# Reading side-chain substitutions in a minibinder

The target is a pyridoxamine 5'-phosphate oxidase N-terminal domain-containing protein from Weissella: MTKLTEYVAAAQHMMVLGTAVDEQPSVRVVGFAQDAKAENIFYVVSAPKTPKLAQIQHNKQVAFVTFPGPGGKRISTNQARASVSSKTWPEIAPLFADSEGFKQGHPHPEDEVIIEIQAASLLLDSFVEPAEVISY

The starting binder has 93 residues: MSLEEIRELFVELAREVAKAKGLKIKVEEDDDNNEVTIRFPGVGTASINLRQLFGASPEEVLAAIATLLGALLGPFPAEIISSFYKRFKDAFS

Backbone model:
């Protein structure tokens, strides 16, 4: 298990996602999953017609921090871009299979929009080991 | 926790943090999407989808809300979190 894989698992599919329009930031809790192959790609499922979708379409620059896990392990970035993914729900559904919070929050995910986040860098930080920056 | 309990915790904690930082707030609700947004004029917004936290423990919900508000507003007194937890411990158990 790589360090990144461990930190993704520690987040338990939860992050705070930040967007900004006209220099005003907005944050929200979202469920997420990492792509099966590209370690710097993350998916968030969102109901259509939400403020976060409009904000991302206006400004693709996003930031996130995952919920801290054991030892304070978390992933963060402010070097990421979000867009509406060309992926379909069946293609990404397996990535969310072990998230009870996702199932409760998204009873009909096939009717929602998939946001794809591509990170140019990830900071892996904790209270128990040295920080690491991964660039892509 | 129920959707109503999560909503009340979010709004009440946000009001306490705003009071501590001298900020005003506006609460906006989207019942169709079970989303609550708190706007801090001149600062930004924080929102949650109540269904994403439905069924979570009070400790998990409190941690999520504190993480969210801290991400937007920066640090705030730990006493607010511990006081809030003590007040609601039996109601959440």
């Amino acid at each position: 298990m790589t360090k990144l894989t461990e930190y993704v698992a520690a987040a338990q599919h939860m992050m705070v996602l930040g967007t900004a329009v006209d220099e005003q930031p907005s944050v929200r809790v979202v469920g997420f999953a990492q792509d099966a192959k590209a370690e710097n790609i993350f998916y968030v499922v969102s109901a259509p017609k939400t403020p976060k979708l409009a904000q991302i379409q206006h400004n693709k620059q996003v930031a996130f921090v995952t919920f801290p896990g054991p030892g304070g392990k978390r992933i963060s970035t402010n070097q990421a871009r979000a867009s509406v993914s060309s992926k379909t729900w069946p293609e990404i559904a397996p990535l969310f299979a072990d998230s009870e919070g996702f199932k409760q929050g998204h009873p009909h995910p096939e009717d929602e929009v998939i946001i794809e986040i591509q990170a140019a860098s990830l900071l892996l930080d904790s209270f128990v080991e040295p920080a690491e920056v991964i660039s892509y | 926790m129920s959707l109503e309990e999560i909503r009340e915790l979010f709004v009440e904690l946000a009001r306490e943090v705003a009071k501590a930082k001298g900020l005003k707030i506006k609460v906006e609700e989207d019942d169709d999407n079970n989303e609550v947004t708190i706007r801090f004029p001149g600062v930004g917004t924080a929102s949650i989808n109540l269904r994403q936290l439905f069924g979570a423990s009070p400790e998990e919900v409190l941690a999520a809300i504190a993480t969210l508000l801290g991400a937007l507003l920066g640090p705030f007194p730990a006493e607010i979190i511990s006081s809030f937890y003590k007040r609601f411990k039996d109601a959440f158990s």

The site centres on the target's strand Q24–G31, flanked by M14, V16, F67 and the helical stretch E100–G105. The binder's third strand pairs with it through backbone hydrogen bonds from T45 and S47, while the following loop and second helix cover neighbouring side chains.

All structures and binding effects here are predictions, not measurements. Each mutant is built from and compared with the reference, the leading design at that point. Residues belong to the binder unless marked as the target's.

## 1. V43Q, T45I, A64W

This mutant underperforms in silico and cannot be placed reliably on the target. Isoleucine lacks the hydroxyl that lets T45 hydrogen-bond to target S26, and tryptophan may crowd target F67, which A64 meets. Their effects cannot be separated from that of V43Q.

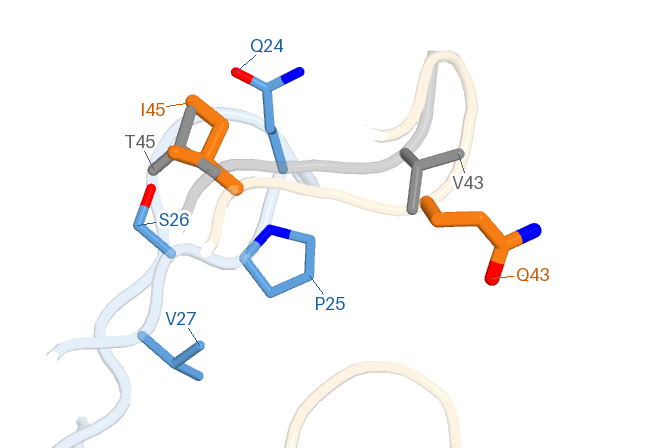
T45I and V43Q beside target Q24–V27, with old side chains gray, new ones orange and target residues blue. Each close-up shows one of several predicted models, with close polar atoms joined by dashes; a bond that most other predictions lack is treated as absent in the text.

## 2. G42S, R51D, F54L

In silico, these substitutions perform on a par with the reference, which stays. D51 loses arginine's hydrogen bond to the backbone of target Q104, suggesting that this bond is dispensable. Positions 42 and 54 only graze the target, before and after.

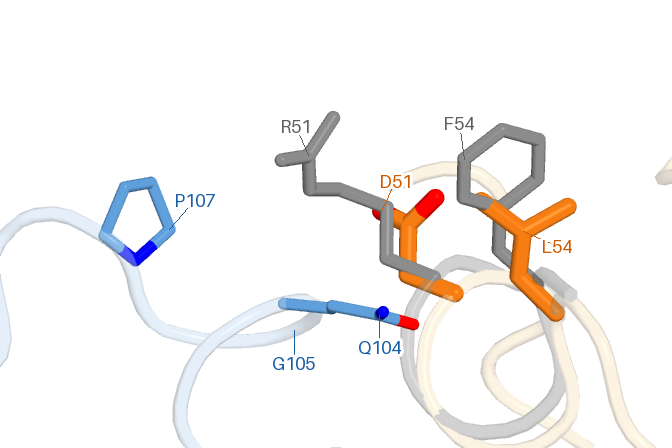
R51D and F54L near target Q104 and G105.

## 3. E35D, S47I, L72I

The combination underperforms in silico, and its binding mode is uncertain. S47 pairs with target V27 and V29, while L72 rests against target P25. Branched isoleucines might fit poorly in either place, though neither is tested apart from the other or from the peripheral E35D.

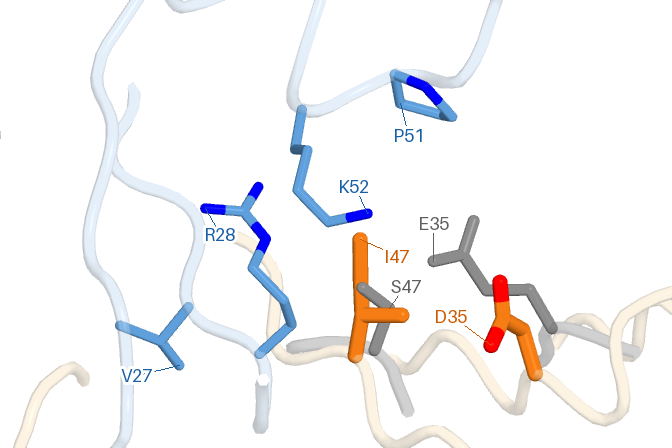
S47I and E35D with target V27, R28 and K52.

## 4. Q52L

Q52L outperforms the reference by a wide margin in silico and replaces it. Glutamine lies against target V30 alone, whereas leucine also reaches target M14 and V29. Burying a nonpolar side chain instead of an amide on this hydrophobic patch probably explains the gain.

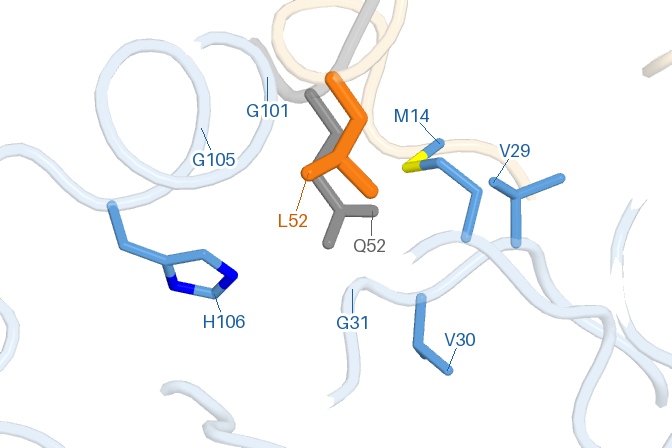
Q52L among target M14, V29 and V30.

## 5. A56F

This substitution outperforms in silico and is carried forward. Alanine makes no lasting contact, but the phenyl ring reaches target Q12 and M14, plausibly extending the buried patch. L53 also settles against target F67, and E60 gains a hydrogen bond to target Q12.

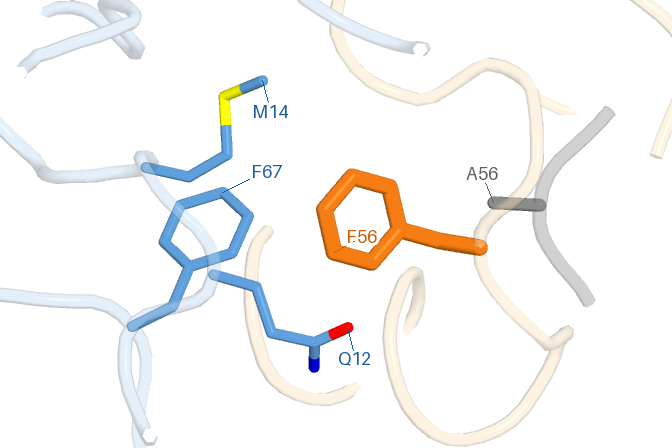
A56F with target Q12, M14 and F67.

## 6. L53D, A63M, L68E

The mutant underperforms severely in silico, leaving no dependable model of the complex. Acids replace the leucines covering target F67 and target V16, V27 and V29. Burying charge there is likely costly, although A63M, near target P68, may contribute.

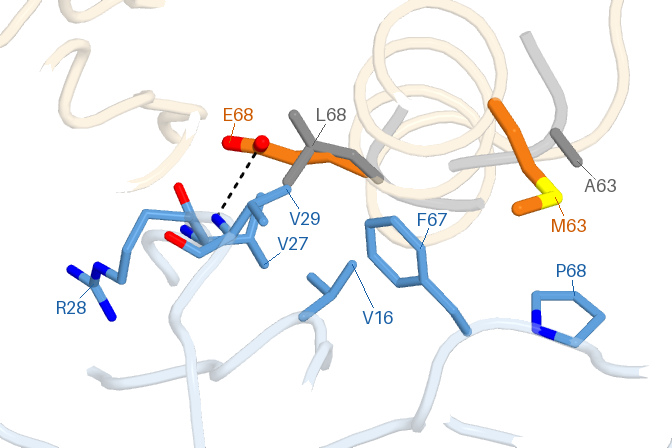
L68E and A63M facing target V16, V27–V29, F67 and P68.

## 7. N33R, L52Q, A63S

Together, these greatly underperform the reference in silico. Q52 hydrogen-bonds to target H106 but abandons leucine's hydrophobic contacts, while N49 and F54 lose their hold on the target's helix. R33 and S63 only brush the target, so reversing the substitution of mutant 4 is the likeliest cause.

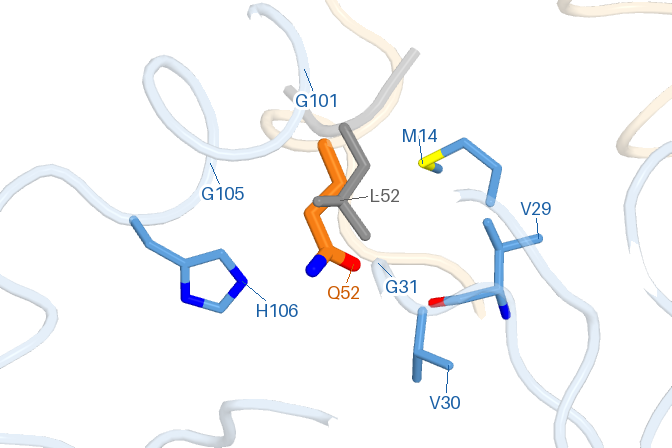
L52Q near target M14, V29, V30 and H106.

## 8. L52Q, F56A, L68A

In silico, this mutant underperforms heavily and has no well-defined placement. It undoes both adopted substitutions and shortens L68, presumably stripping nonpolar cover from target M14 and the central strand.

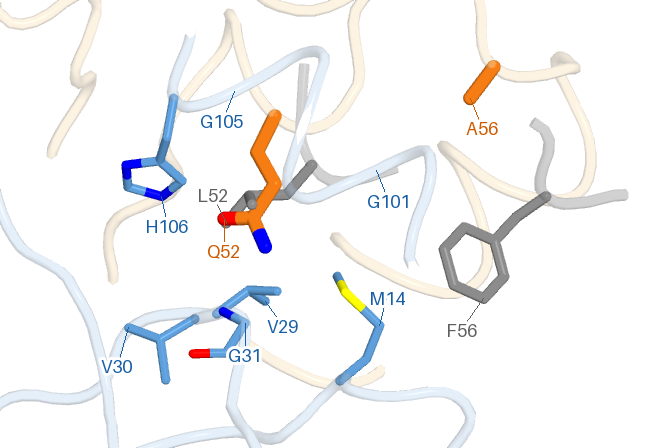
L52Q and F56A with target M14, V29 and V30.

## 9. E60F

E60F underperforms in silico. The ring reaches target M14 and F67, but glutamate's hydrogen bond to target Q12 disappears. L53 also leaves target F67, and F56 leaves target Q12. The added bulk seems to compete with neighbours that already serve this surface.

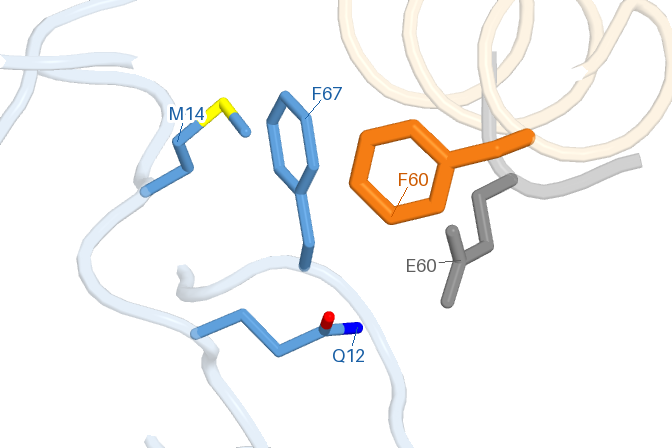
E60F beside target Q12, M14 and F67.

## 10. L52N, E60H, A64Q

This trio underperforms sharply in silico, with no trustworthy docked arrangement. Polar amides replace L52 and A64, both on hydrophobic surface, and histidine replaces the hydrogen-bonding E60. Any of them could contribute.

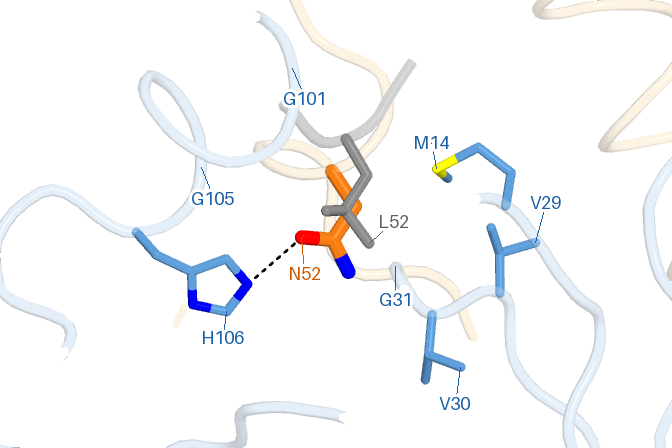
L52N among target M14, V29 and V30.

## 11. A20Y, F54K, E60F

The mutant underperforms by a large margin in silico. F60 repeats the exchanges of mutant 9, and L53 now meets target M14 while L52 loses it. K54 trades the ring's contact with target Q104 for a backbone hydrogen bond, and position 20 stays off the interface. E60F probably explains only part of the drop.

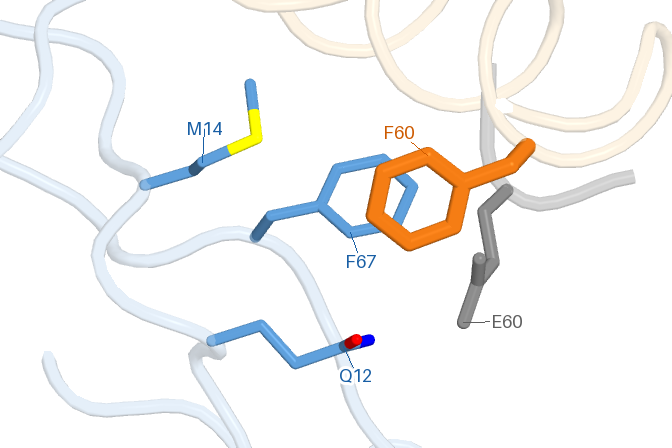
E60F with target Q12, M14 and F67.

## 12. E4R, N33R, Y85K

These substitutions outperform in silico, giving a new reference. None of the positions holds a contact with the target before or after, so the interface offers no explanation. Added positive charge or an effect on the binder's fold might matter.

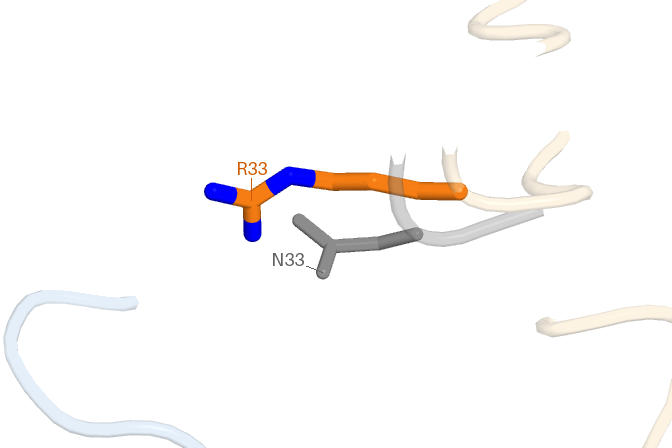
N33R, with no target residue close enough to be drawn.

## 13. V43Q, S47E, L52Y

In silico, the combination underperforms drastically. E47 gains a salt bridge to target R28 but loses backbone pairing with target V29. Y52 keeps target V30 and reaches target H106, giving up target M14 and V29. I48, N49 and F54 also lose contacts, while position 43 stays marginal. Tyrosine may be too large for leucine's niche, though S47E could share responsibility.

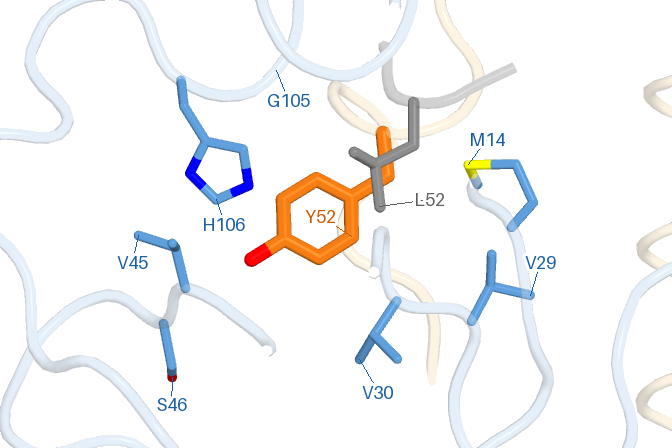
L52Y near target M14, V29, V30 and H106.

## 14. E8D, A63S, F84I

This mutant outperforms the reference in silico and takes its place. Positions 8 and 84 lie off the interface, and S63 skims target P68 just as alanine does. The contacts do not account for the improvement.

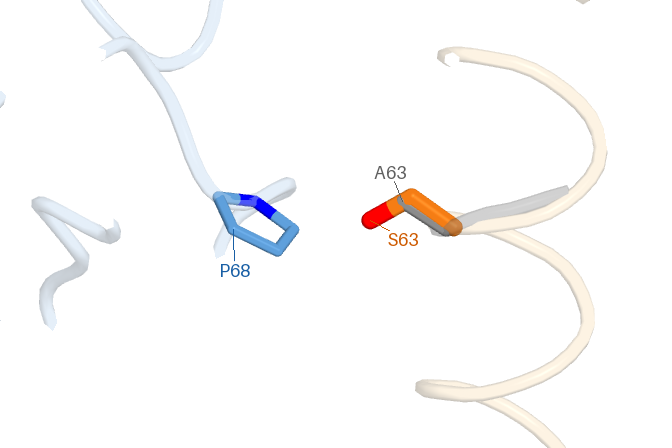
A63S beside target P68.

## 15. I48V, E60K, L72Q

The set underperforms badly in silico, and its position on the target is unresolved. It shortens I48 over target V29, reverses the charge facing target Q12, and puts an amide against nonpolar target P25 and V27. Each is a plausible liability.

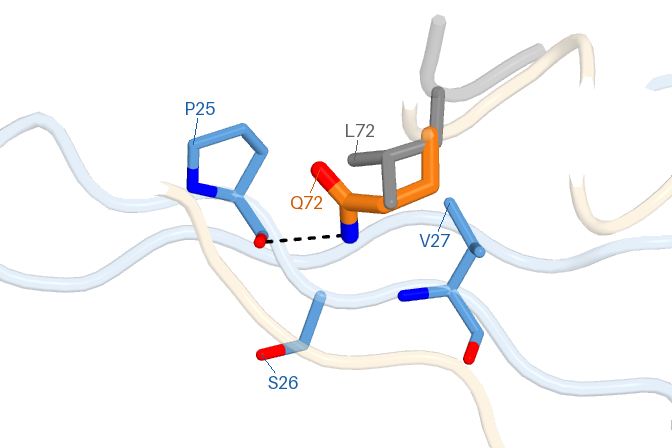
L72Q facing target P25–V27.

## 16. A71P

A71P underperforms in silico. Alanine lightly meets target V16 and V27, and proline keeps only the latter. T67 gains contact with target V16, but T45 loses its hydrogen bond to target S26. Proline cannot donate a backbone hydrogen bond and may distort the second helix.

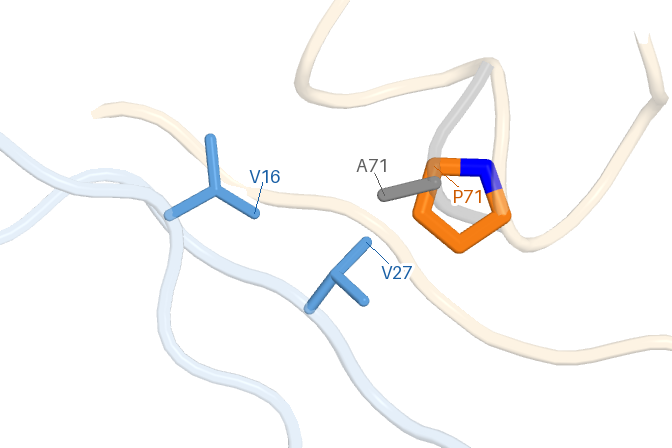
A71P near target V16 and V27.

## 17. L68A

On its own, L68A underperforms strongly in silico. Leucine spans target V16, V27, R28 and V29, whereas alanine reaches only target V16. T67 also loses target V65. The shorter side chain probably leaves a cavity in the middle of the interface.

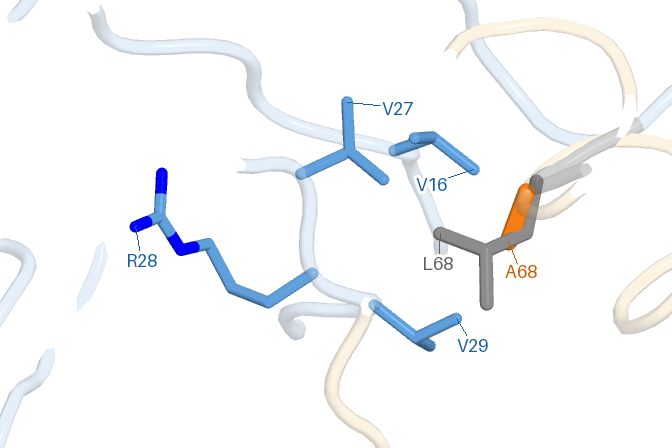
L68A over target V16 and V27–V29.

## 18. A46R, L53R, F54Y

These changes underperform steeply in silico and yield no credible bound structure. Arginines replace A46, near target V27, and L53, against target F67, bringing bulk and charge to nonpolar surroundings. Tyrosine adds a hydroxyl to the ring beside target E100 and Q104. Their separate effects are unknown.

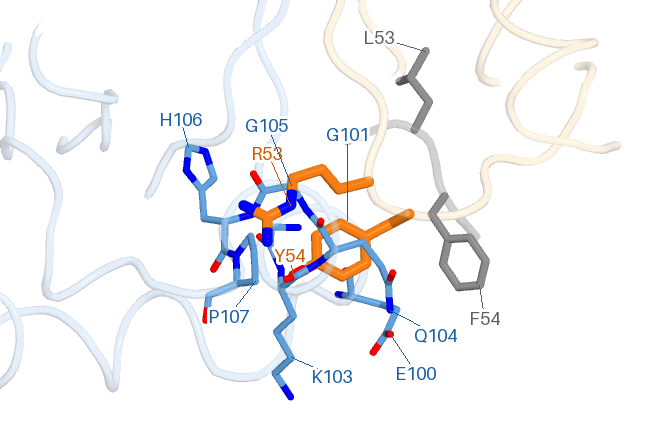
F54Y and L53R, laid onto the earlier design's pose, near target E100–P107.

## 19. L52S, L53M, S63W

In silico, the mutant underperforms by a wide margin. S52 merely grazes the target, M53 shifts from target F67 to target V29, and W63 finds no lasting partner. F56 loses target Q12 and F67, and N49 loses its hydrogen bond to target G105. Removing L52 again appears costly, although it is not isolated here.

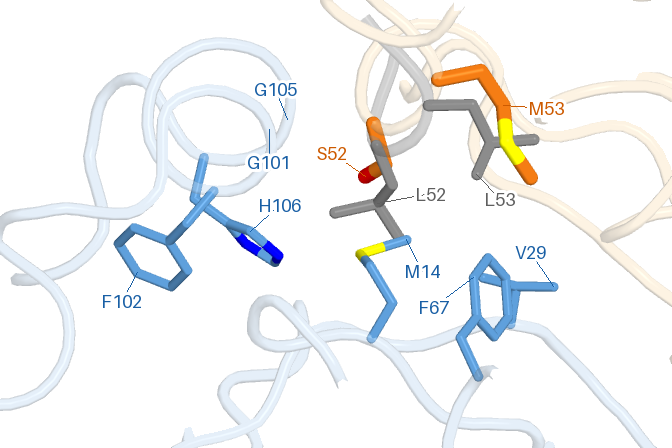
L52S and L53M with target M14, V29, F67 and G105.

## What the target favors

Mutant 14 is the best design overall. It far outperforms the start in silico, and its interface is modelled with confidence. It carries Q52L and A56F, plus E4R, N33R, Y85K, E8D, A63S and F84I, whose benefit as two groups remains unexplained.

Final sequence: MSLREIRDLFVELAREVAKAKGLKIKVEEDDDRNEVTIRFPGVGTASINLRLLFGFSPEEVLSAIATLLGALLGPFPAEIISSIKKRFKDAFS

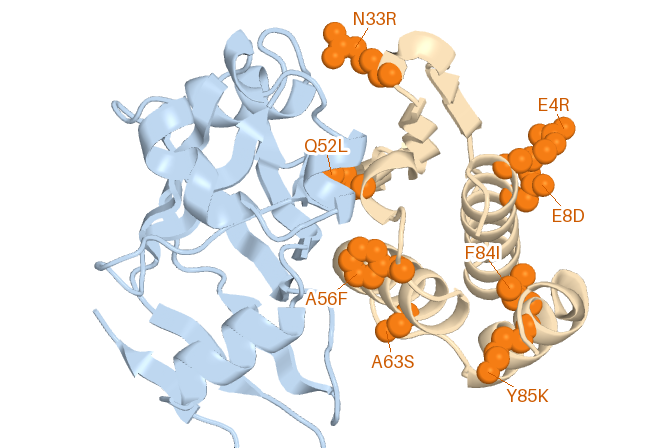
The final complex, with the target pale blue, the binder pale orange and side chains that differ from the start as orange spheres.

The predictions favor a paired strand surrounded by well-fitted hydrophobic side chains. T45 and S47 supply the backbone pairing with target P25, V27 and V29. Single substitutions give the clearest support for leucine at 52 on target M14, V29 and V30, leucine at 68 over target V16 and V27–V29, and phenylalanine at 56 by target Q12, M14 and F67. At 60, glutamate bonded to target Q12 is preferred to phenylalanine.

Nonpolar I48, L53, A64 and L72 complete the cover, although they are only changed in combinations. The predictions argue against polar or oversized residues at 52, shrinking L68, proline at 71 and, more tentatively, charge on the hydrophobic surface. A new hydrogen bond or salt bridge is not expected to compensate for disrupting that surface's fit.